The binder, a nanobody, covered a patch of the dehydratase FabZ made of β-strands, their adjoining loops and part of a helix. This surface mixed nonpolar side chains with charged groups and exposed backbone.

Target sequence: MIADIRRVLPHRYPMLLVDAVTELVPGERLTARKAVTANEPWYADLPDDLRAEQLAYPQVLLVESWCQAAGVLATWESPNPDVLTGTVMLFGGISGIEFHRPVMPGDVVEHHVEVFRALTDTVMFTGRSTVDGEAALTVSRIVMAFRPASVLLPDSLGRK

Starting nanobody: QVQLQESGGGLVQPGSSLRLSCAASGFNFGFFRMHWVRQAPGKGPEWVSSINPSGTTTNYATSVKGRFSISRDNPSKTLYLQMNSLRPEDSAVYYCAASEPNNPSRDPSLYDYRGQGTQVTVSS

In silico complex, binder last:
Amino acid sequence: MIADIRRVLPHRYPMLLVDAVTELVPGERLTARKAVTANEPWYADLPDDLRAEQLAYPQVLLVESWCQAAGVLATWESPNPDVLTGTVMLFGGISGIEFHRPVMPGDVVEHHVEVFRALTDTVMFTGRSTVDGEAALTVSRIVMAFRPASVLLPDSLGRK
Amino acid sequence: QVQLQESGGGLVQPGSSLRLSCAASGFNFGFFRMHWVRQAPGKGPEWVSSINPSGTTTNYATSVKGRFSISRDNPSKTLYLQMNSLRPEDSAVYYCAASEPNNPSRDPSLYDYRGQGTQVTVSS
């Protein structure tokens, strides 16, 4: 399972924030999991006297983790982790982000992603992240654009 | 540019088999529901079969169920229709078509893309 995630996503330590795919219907939906632990890089330099509630998983990382789960669904059947050739997936925007509870060390986050809309070169996803079945994050939609890899190359040698 | 190109049609005798192919390009094939639609002369388009993006759920018109089998190969962006036990009433131009996964209509007029078709003629 983690080998499959590394096959379809370019992210690596410390920014690979999806641990497992637990359900996958290609082109339609995905459920993924992220275990949140006290032994993660963002906790490395915090004061020793913080109360437990002050150690909530950063909301920006929770959103990033969910977006990576959406990325697995978006690229599952057309992986391009090299990003220098073929078709690449680009982030086009995200909207309707709501946080419903904190995520704490010791929690296992379950990301739910489903296709909201598919267009010629764009796919939109919606979903949520839960802890023990309780919503922690909801996302109205994310937009993923698929473009030729050439749009990522620096145009420093006169290439247009 | 979206392209759907059907092939594999022909003239065959009743009881024969044919396999139709549809090569797709220019859109996110693996995120689309795919369909076969047929149109006989003087008639409106008729939905024949559908398959979901992952290829795990298929549906068939009553007139072809048990004789036709839809499939897809997402790596090669190809849709197939295996047609067995062909009858003269199966004679038509067969089109492949695509729709978004959240638009499950069996009304061919609501599909997002459609190919040019391949002729199937079943005659003795």
């Amino acid at each position: 399972m983690i080998a499959d995630i590394r096959r379809v996503l370019p992210h690596r330590y410390p920014m690979l924030l999806v641990d497992a795919v637990t359900e996958l219907v290609p082109g339609e939906r995905l459920t993924a999991r992220k275990a949140v632990t006290a032994n993660e890089p963002w906790y490395a330099d915090l004061p020793d006297d913080l109360r437990a509630e002050q150690l909530a998983y950063p909301q920006v990382l929770l959103v990033e983790s969910w977006c990576q789960a959406a990325g697995v669904l978006a690229t599952w059947e057309s992986p391009n982790p090299d990003v220098l050739t073929g078709t690449v997936m680009l982030f086009g925007g995200i909207s309707g982000i709501e946080f419903h509870r904190p995520v704490m060390p010791g929690d296992v986050v379950e990301h739910h992603v489903e296709v909201f809309r598919a267009l010629t070169d764009t796919v939109m996803f919606t979903g949520r992240s839960t802890v023990d079945g309780e919503a922690a994050l909801t996302v109205s939609r994310i937009v993923m654009a698929f473009r030729p890899a050439s749009v990522l190359l620096p145009d420093s040698l006169g290439r247009k | 540019q979206v392209q759907l190109q059907e092939s594999g049609g022909g003239l065959v005798q009743p009881g024969s088999s044919l396999r139709l192919s549809c090569a797709a390009s220019g859109f996110n094939f693996g995120f689309f529901r795919m369909h076969w639609v047929r149109q006989a002369p003087g008639k409106g388009p008729e939905w024949v079969s559908s398959i979901n993006p992952s290829g795990t759920t298929t549906n068939y018109a009553t007139s072809v169920k048990g004789r036709f089998s839809i499939s897809r190969d997402n790596p090669s962006k190809t849709l197939y229709l295996q047609m067995n036990s062909l009858r003269p009433e199966d004679s038509a131009v067969y089109y492949c078509a695509a729709s978004e996964p959240n638009n499950p209509s069996r009304d061919p007029s609501l599909y997002d893309y459609r190919g040019q078709g391949t002729q199937v003629t079943v005659s003795s």

All structures and binding outcomes described here were computed, not measured. Residues are numbered sequentially along each chain, not by an antibody scheme.

## Mutant 1: S109D

For S109D, the predicted call was no real change in binding, so the starting design was kept. Neither serine nor aspartate at this CDR3 position made lasting contact with the target. Elsewhere, binder N28 gained packing against target F146, to no evident benefit.

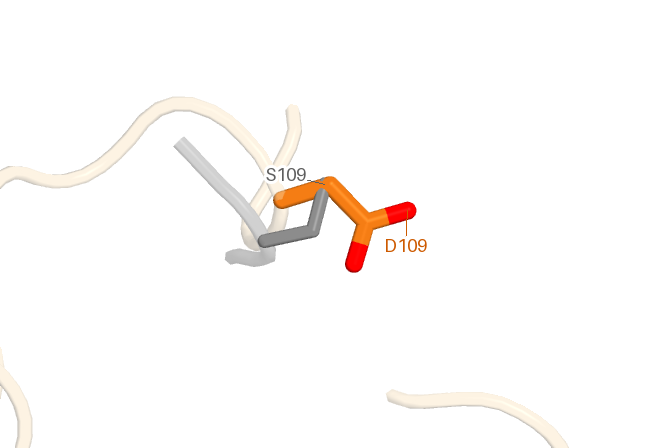
S109D, with the old side chain gray and the new one orange; target residues, blue in close-ups, are too distant to appear here. Each close-up shows one of several predicted models, with close polar atoms joined by dashes; the discussion ignores those that don't recur across predictions.

## Mutant 2: F31L

For the F31L mutant, predicted affinity declined. In CDR1, F31 had rested against target G27, A74, V115, V123 and F125, and the leucine mutant could not be placed with confidence. The smaller side chain probably filled this nonpolar site less well.

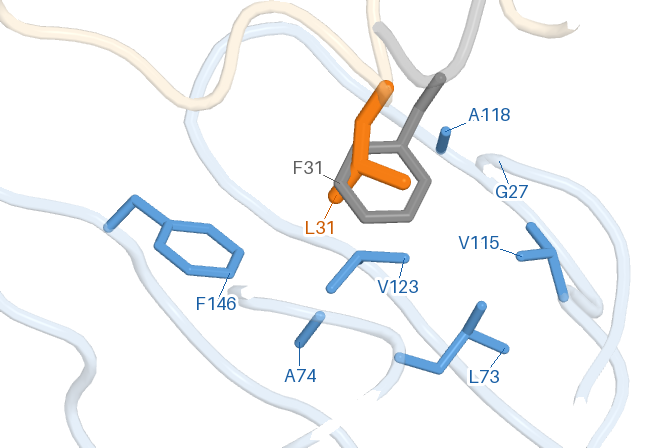
F31L among target G27, A74, V115 and V123.

## Mutant 3: N28W+N102L

Modelling N28W+N102L suggested poorer binding. Both asparagines had hydrogen-bonded to the target backbone, N28 in CDR1 at L119 and T120, and N102 in CDR3 at F116. No reliable pose emerged, and the loss could not be assigned to either mutation alone.

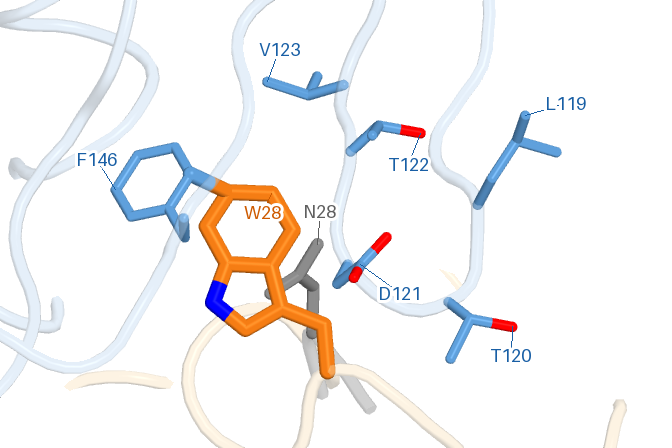
N28W beside target L119, T120 and F146.

## Mutant 4: P53R

Compared with the best design so far, P53R produced looser predicted binding. The CDR2 proline had lain against target G27 and E28, whereas the mutant's placement was uncertain. A long, flexible arginine may have fitted poorly where a compact ring had been.

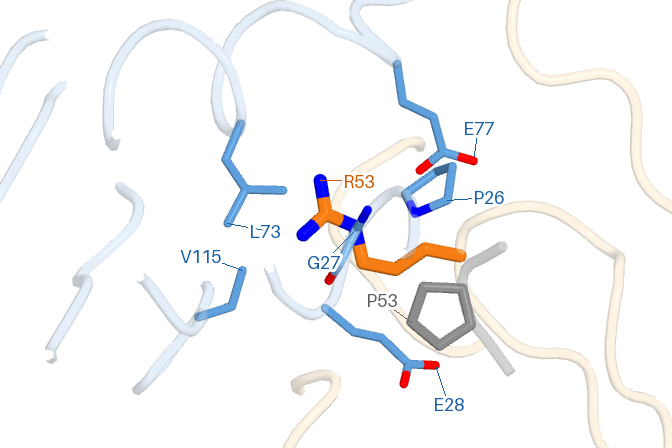
P53R near target P26, G27 and E28.

## Mutant 5: N28L

N28L was predicted to enhance binding greatly, and it became the best design so far. Leucine gave up the asparagine side chain's hydrogen bonds to the backbone of target L119 and T120, but kept the main-chain bond to T120. It also packed against target T120, D121, T122 and F146. Burying nonpolar surface here was apparently worth more than polar bonds that had to compete with water.

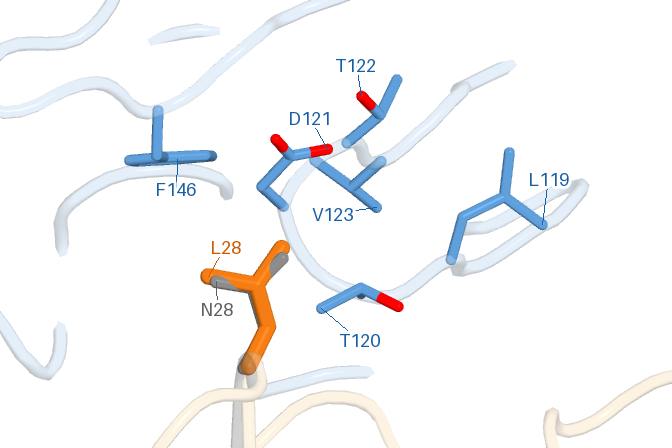
N28L with target T120, D121, T122 and F146.

## Mutant 6: L28Y

With L28Y, computed affinity fell sharply, so leucine stayed. Its fit against target T120 to T122 and F146 gave way to an uncertain pose. A large aromatic ring may not suit this space, which would agree with the earlier double mutant carrying tryptophan here.

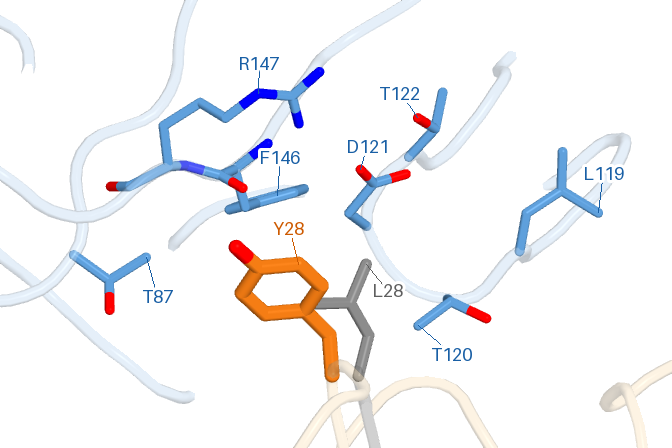
L28Y near target T120, D121, F146 and R147.

## Mutant 7: F27E

The prediction for F27E pointed to much poorer binding. F27 in CDR1 had leaned on target T120, and the mutant had no dependable pose. Replacing the ring with a charge plausibly removed that packing and may have unsettled the binder loop.

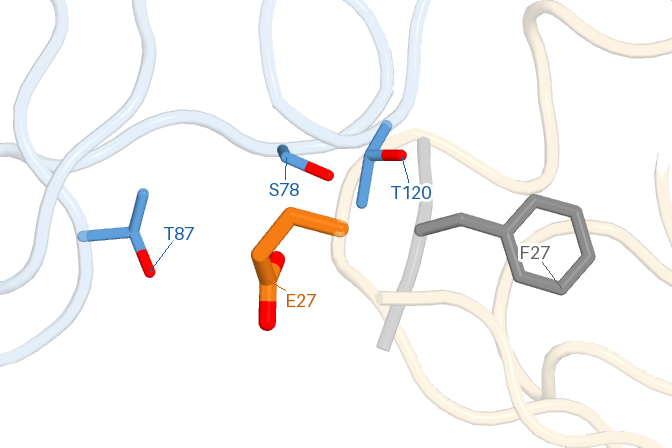
F27E laid onto the earlier design's pose, with target S78, T87 and T120.

## Mutant 8: S54K

Against the best design so far, S54K gave far looser modelled binding. S54 in CDR2 had touched target P26 and hydrogen-bonded to target E28. Lysine might seem a natural partner for that glutamate, but the mutant could not be positioned reliably, perhaps because the site needed a short side chain.

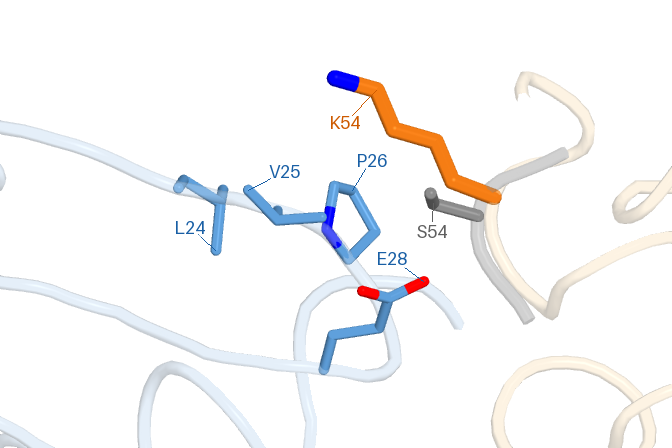
S54K beside target V25, P26 and E28.

## Mutant 9: G30A+F32I

For G30A+F32I, the predicted call was reduced binding. In CDR1, alanine packed against target E77, which glycine had only grazed, while isoleucine kept phenylalanine's contact with target A118 but lost L119. Binder N74 also stopped packing against E77, and binder E100 lost its packing and hydrogen bond with A118. The effects of the two mutations could not be separated.

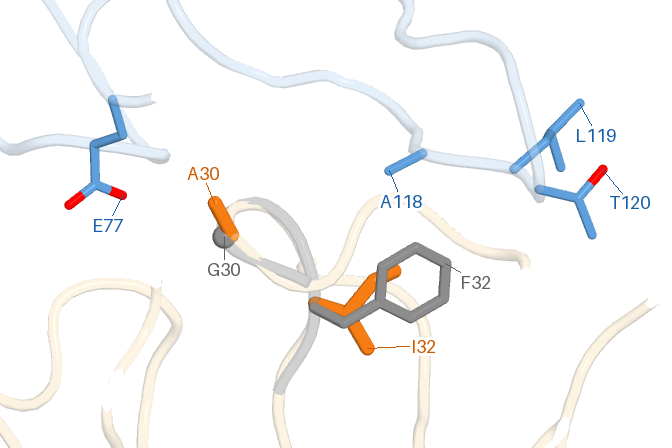
G30A+F32I with target E77, A118 and L119.

## Mutant 10: E100Q

For the E100Q mutant, predicted affinity improved greatly, and the mutation joined N28L in the best design so far. The CDR3 glutamate had formed a salt bridge with target R117, packed against R117 and A118, and hydrogen-bonded to the A118 backbone. Glutamine retained only the R117 packing and the backbone bond, and binder Y113 lost its hydrogen bond to target T120.

These contacts alone did not explain the gain. Possibly a neutral amide, which can both donate and accept hydrogen bonds, was easier to bury beside the backbone than a carboxylate.

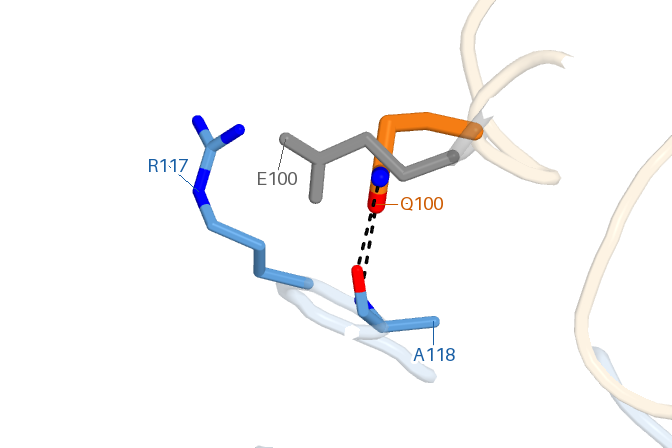
E100Q beside target R117 and A118.

## Mutant 11: F27Y+Q100F

Modelling F27Y+Q100F suggested far poorer binding. Y27 still lay against target T120. F100 spread over target F116, R117 and A118 but lacked glutamine's bond to the A118 backbone, and binder P101 lost contact with target V115. The missing hydrogen bond was a plausible cause, although this pair did not isolate it.

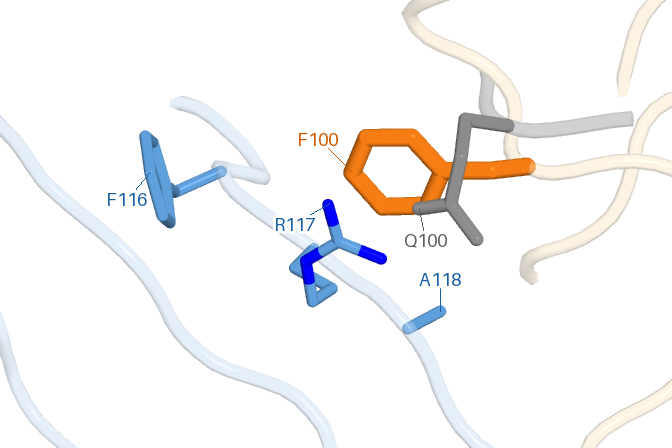
Q100F with target F116, R117 and A118.

## Mutant 12: Y113R

Relative to the best design so far, Y113R produced much looser predicted binding. This CDR3 tyrosine had only brushed target T120, whereas arginine hydrogen-bonded to it. The added bond left the decline unexplained, though tyrosine may have helped support the binder's own loops.

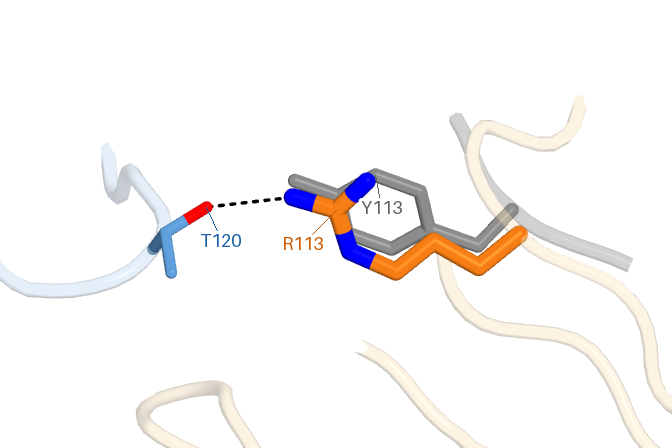
Y113R next to target T120.

## Mutant 13: F32Y

F32Y was predicted to reduce binding. Tyrosine stayed against target A118 and added a hydrogen bond to its backbone, but lost phenylalanine's contact with target L119. Isoleucine had lost the same contact in G30A+F32I, suggesting that packing against L119 mattered.

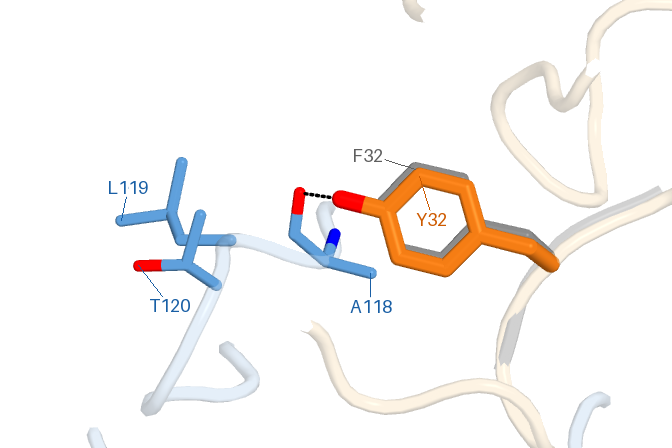
F32Y beside target A118, L119 and T120.

## Mutant 14: Q100P

With Q100P, computed affinity dropped steeply. Glutamine's packing against target R117 and its bond to the A118 backbone were replaced by a glancing contact with A118. Proline has no polar side-chain group to make that bond, and its ring may also have constrained CDR3.

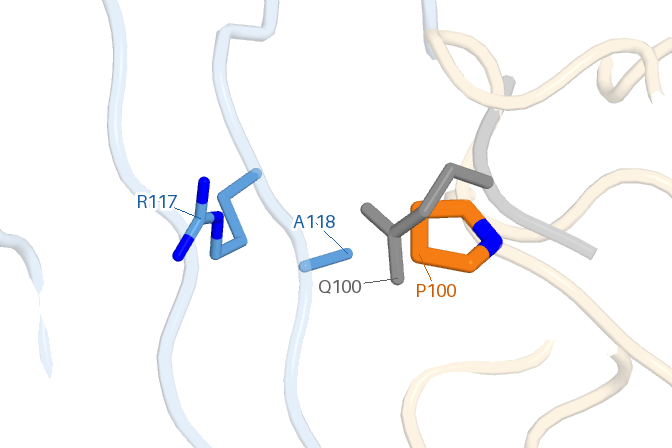
Q100P near target R117 and A118.

## Mutant 15: P101V+P104Y

The prediction for P101V+P104Y indicated better binding, and both CDR3 mutations were carried forward. V101 kept proline's contact with target V115 and also reached target E28. Position 104 made no sustained target contact before or after. The added packing could have helped, as could freeing the loop of two prolines, but neither mutation was tested alone.

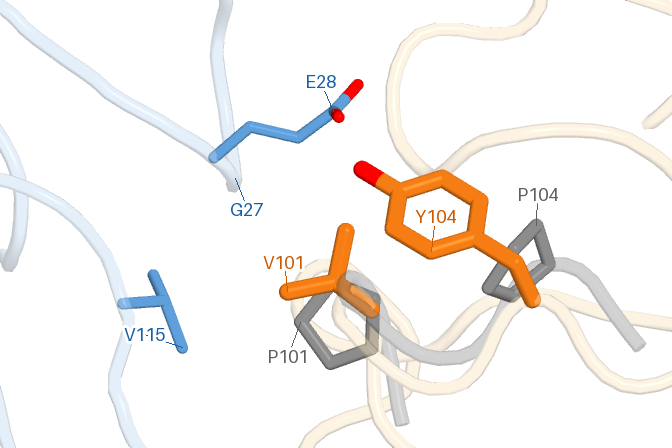
P101V+P104Y with target G27, E28 and V115.

## Mutant 16: Q100F

Compared with the best design so far, Q100F alone gave far looser modelled binding. Glutamine had packed against target R117 and A118 and bonded to the A118 backbone, while the mutant had no trustworthy pose. Phenylalanine was thus disfavored even without F27Y, supporting the inference that this position needed a hydrogen-bonding side chain.

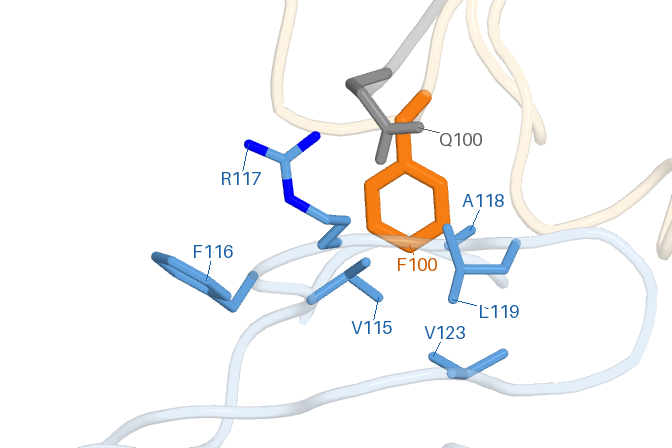
Q100F laid onto the earlier design's pose, near target F116, R117 and A118.

## Mutant 17: G30N

For G30N, the predicted call was essentially unchanged binding, and glycine was retained. Both residues only skimmed target G27 and E77, with asparagine also grazing S78. This CDR1 position seemed to have room for the side chain but little use for it.

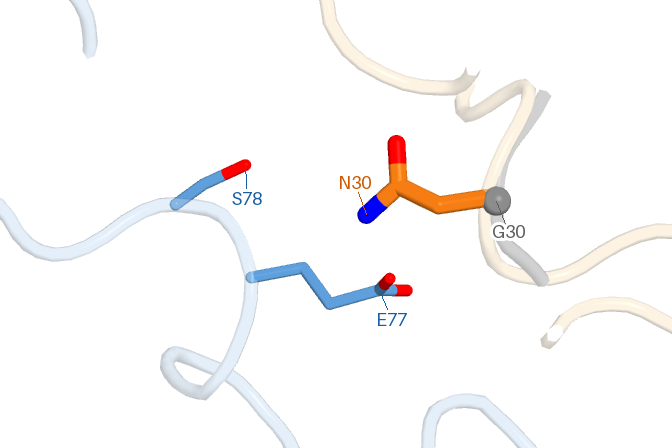
G30N beside target E77 and S78.

## Mutant 18: F31L

For F31L on this later background, predicted affinity declined sharply. Leucine kept contact with target G27 and V123 and picked up A118, but lost A74, V115 and F125. As the earlier F31L result had hinted, the broad ring was probably needed to span the site between the target's helix and strands.

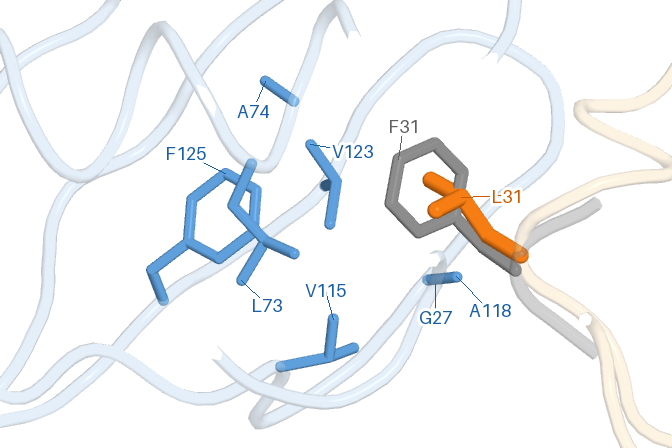
F31L among target G27, A74, V115, A118, V123 and F125.

## What the predictions favored

The best design overall was N28L+E100Q+P101V+P104Y. It was predicted to bind far better than the start, and its interface was modelled with confidence.

Final nanobody: QVQLQESGGGLVQPGSSLRLSCAASGFLFGFFRMHWVRQAPGKGPEWVSSINPSGTTTNYATSVKGRFSISRDNPSKTLYLQMNSLRPEDSAVYYCAASQVNNYSRDPSLYDYRGQGTQVTVSS

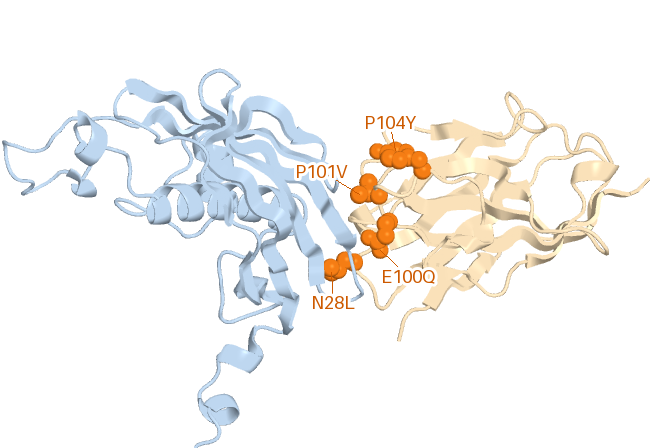
The final complex, with the target pale blue, the binder pale orange and the side chains that differ from the start as orange spheres.

On this FabZ surface, the predictions favored a nonpolar CDR1 of particular shape. Binder F31 spanned the site around target A74, V115 and F125, while L28 lay against target T120 to T122 and F146. Binder F27 covered target T120, and F32 covered target A118 and L119.

Around that core, they favored compact residues and neutral hydrogen-bonding groups. Binder P53 and S54 fitted against target P26 to E28, and Q100 bonded to the target's A118 backbone. V101 and Y104 were favored as a pair, with only V101 in steady contact with the target. Binder N52, N74 and N102 bonded to target E28, E77 and the F116 backbone, respectively, although none was mutated alone.

The predictions argued against tyrosine at binder positions 28 and 32, the smaller leucine at 31, glutamate at 27, and long positive side chains at 53, 54 and 113. At position 100 they preferred a neutral amide to phenylalanine, to proline and even to a glutamate that formed a salt bridge.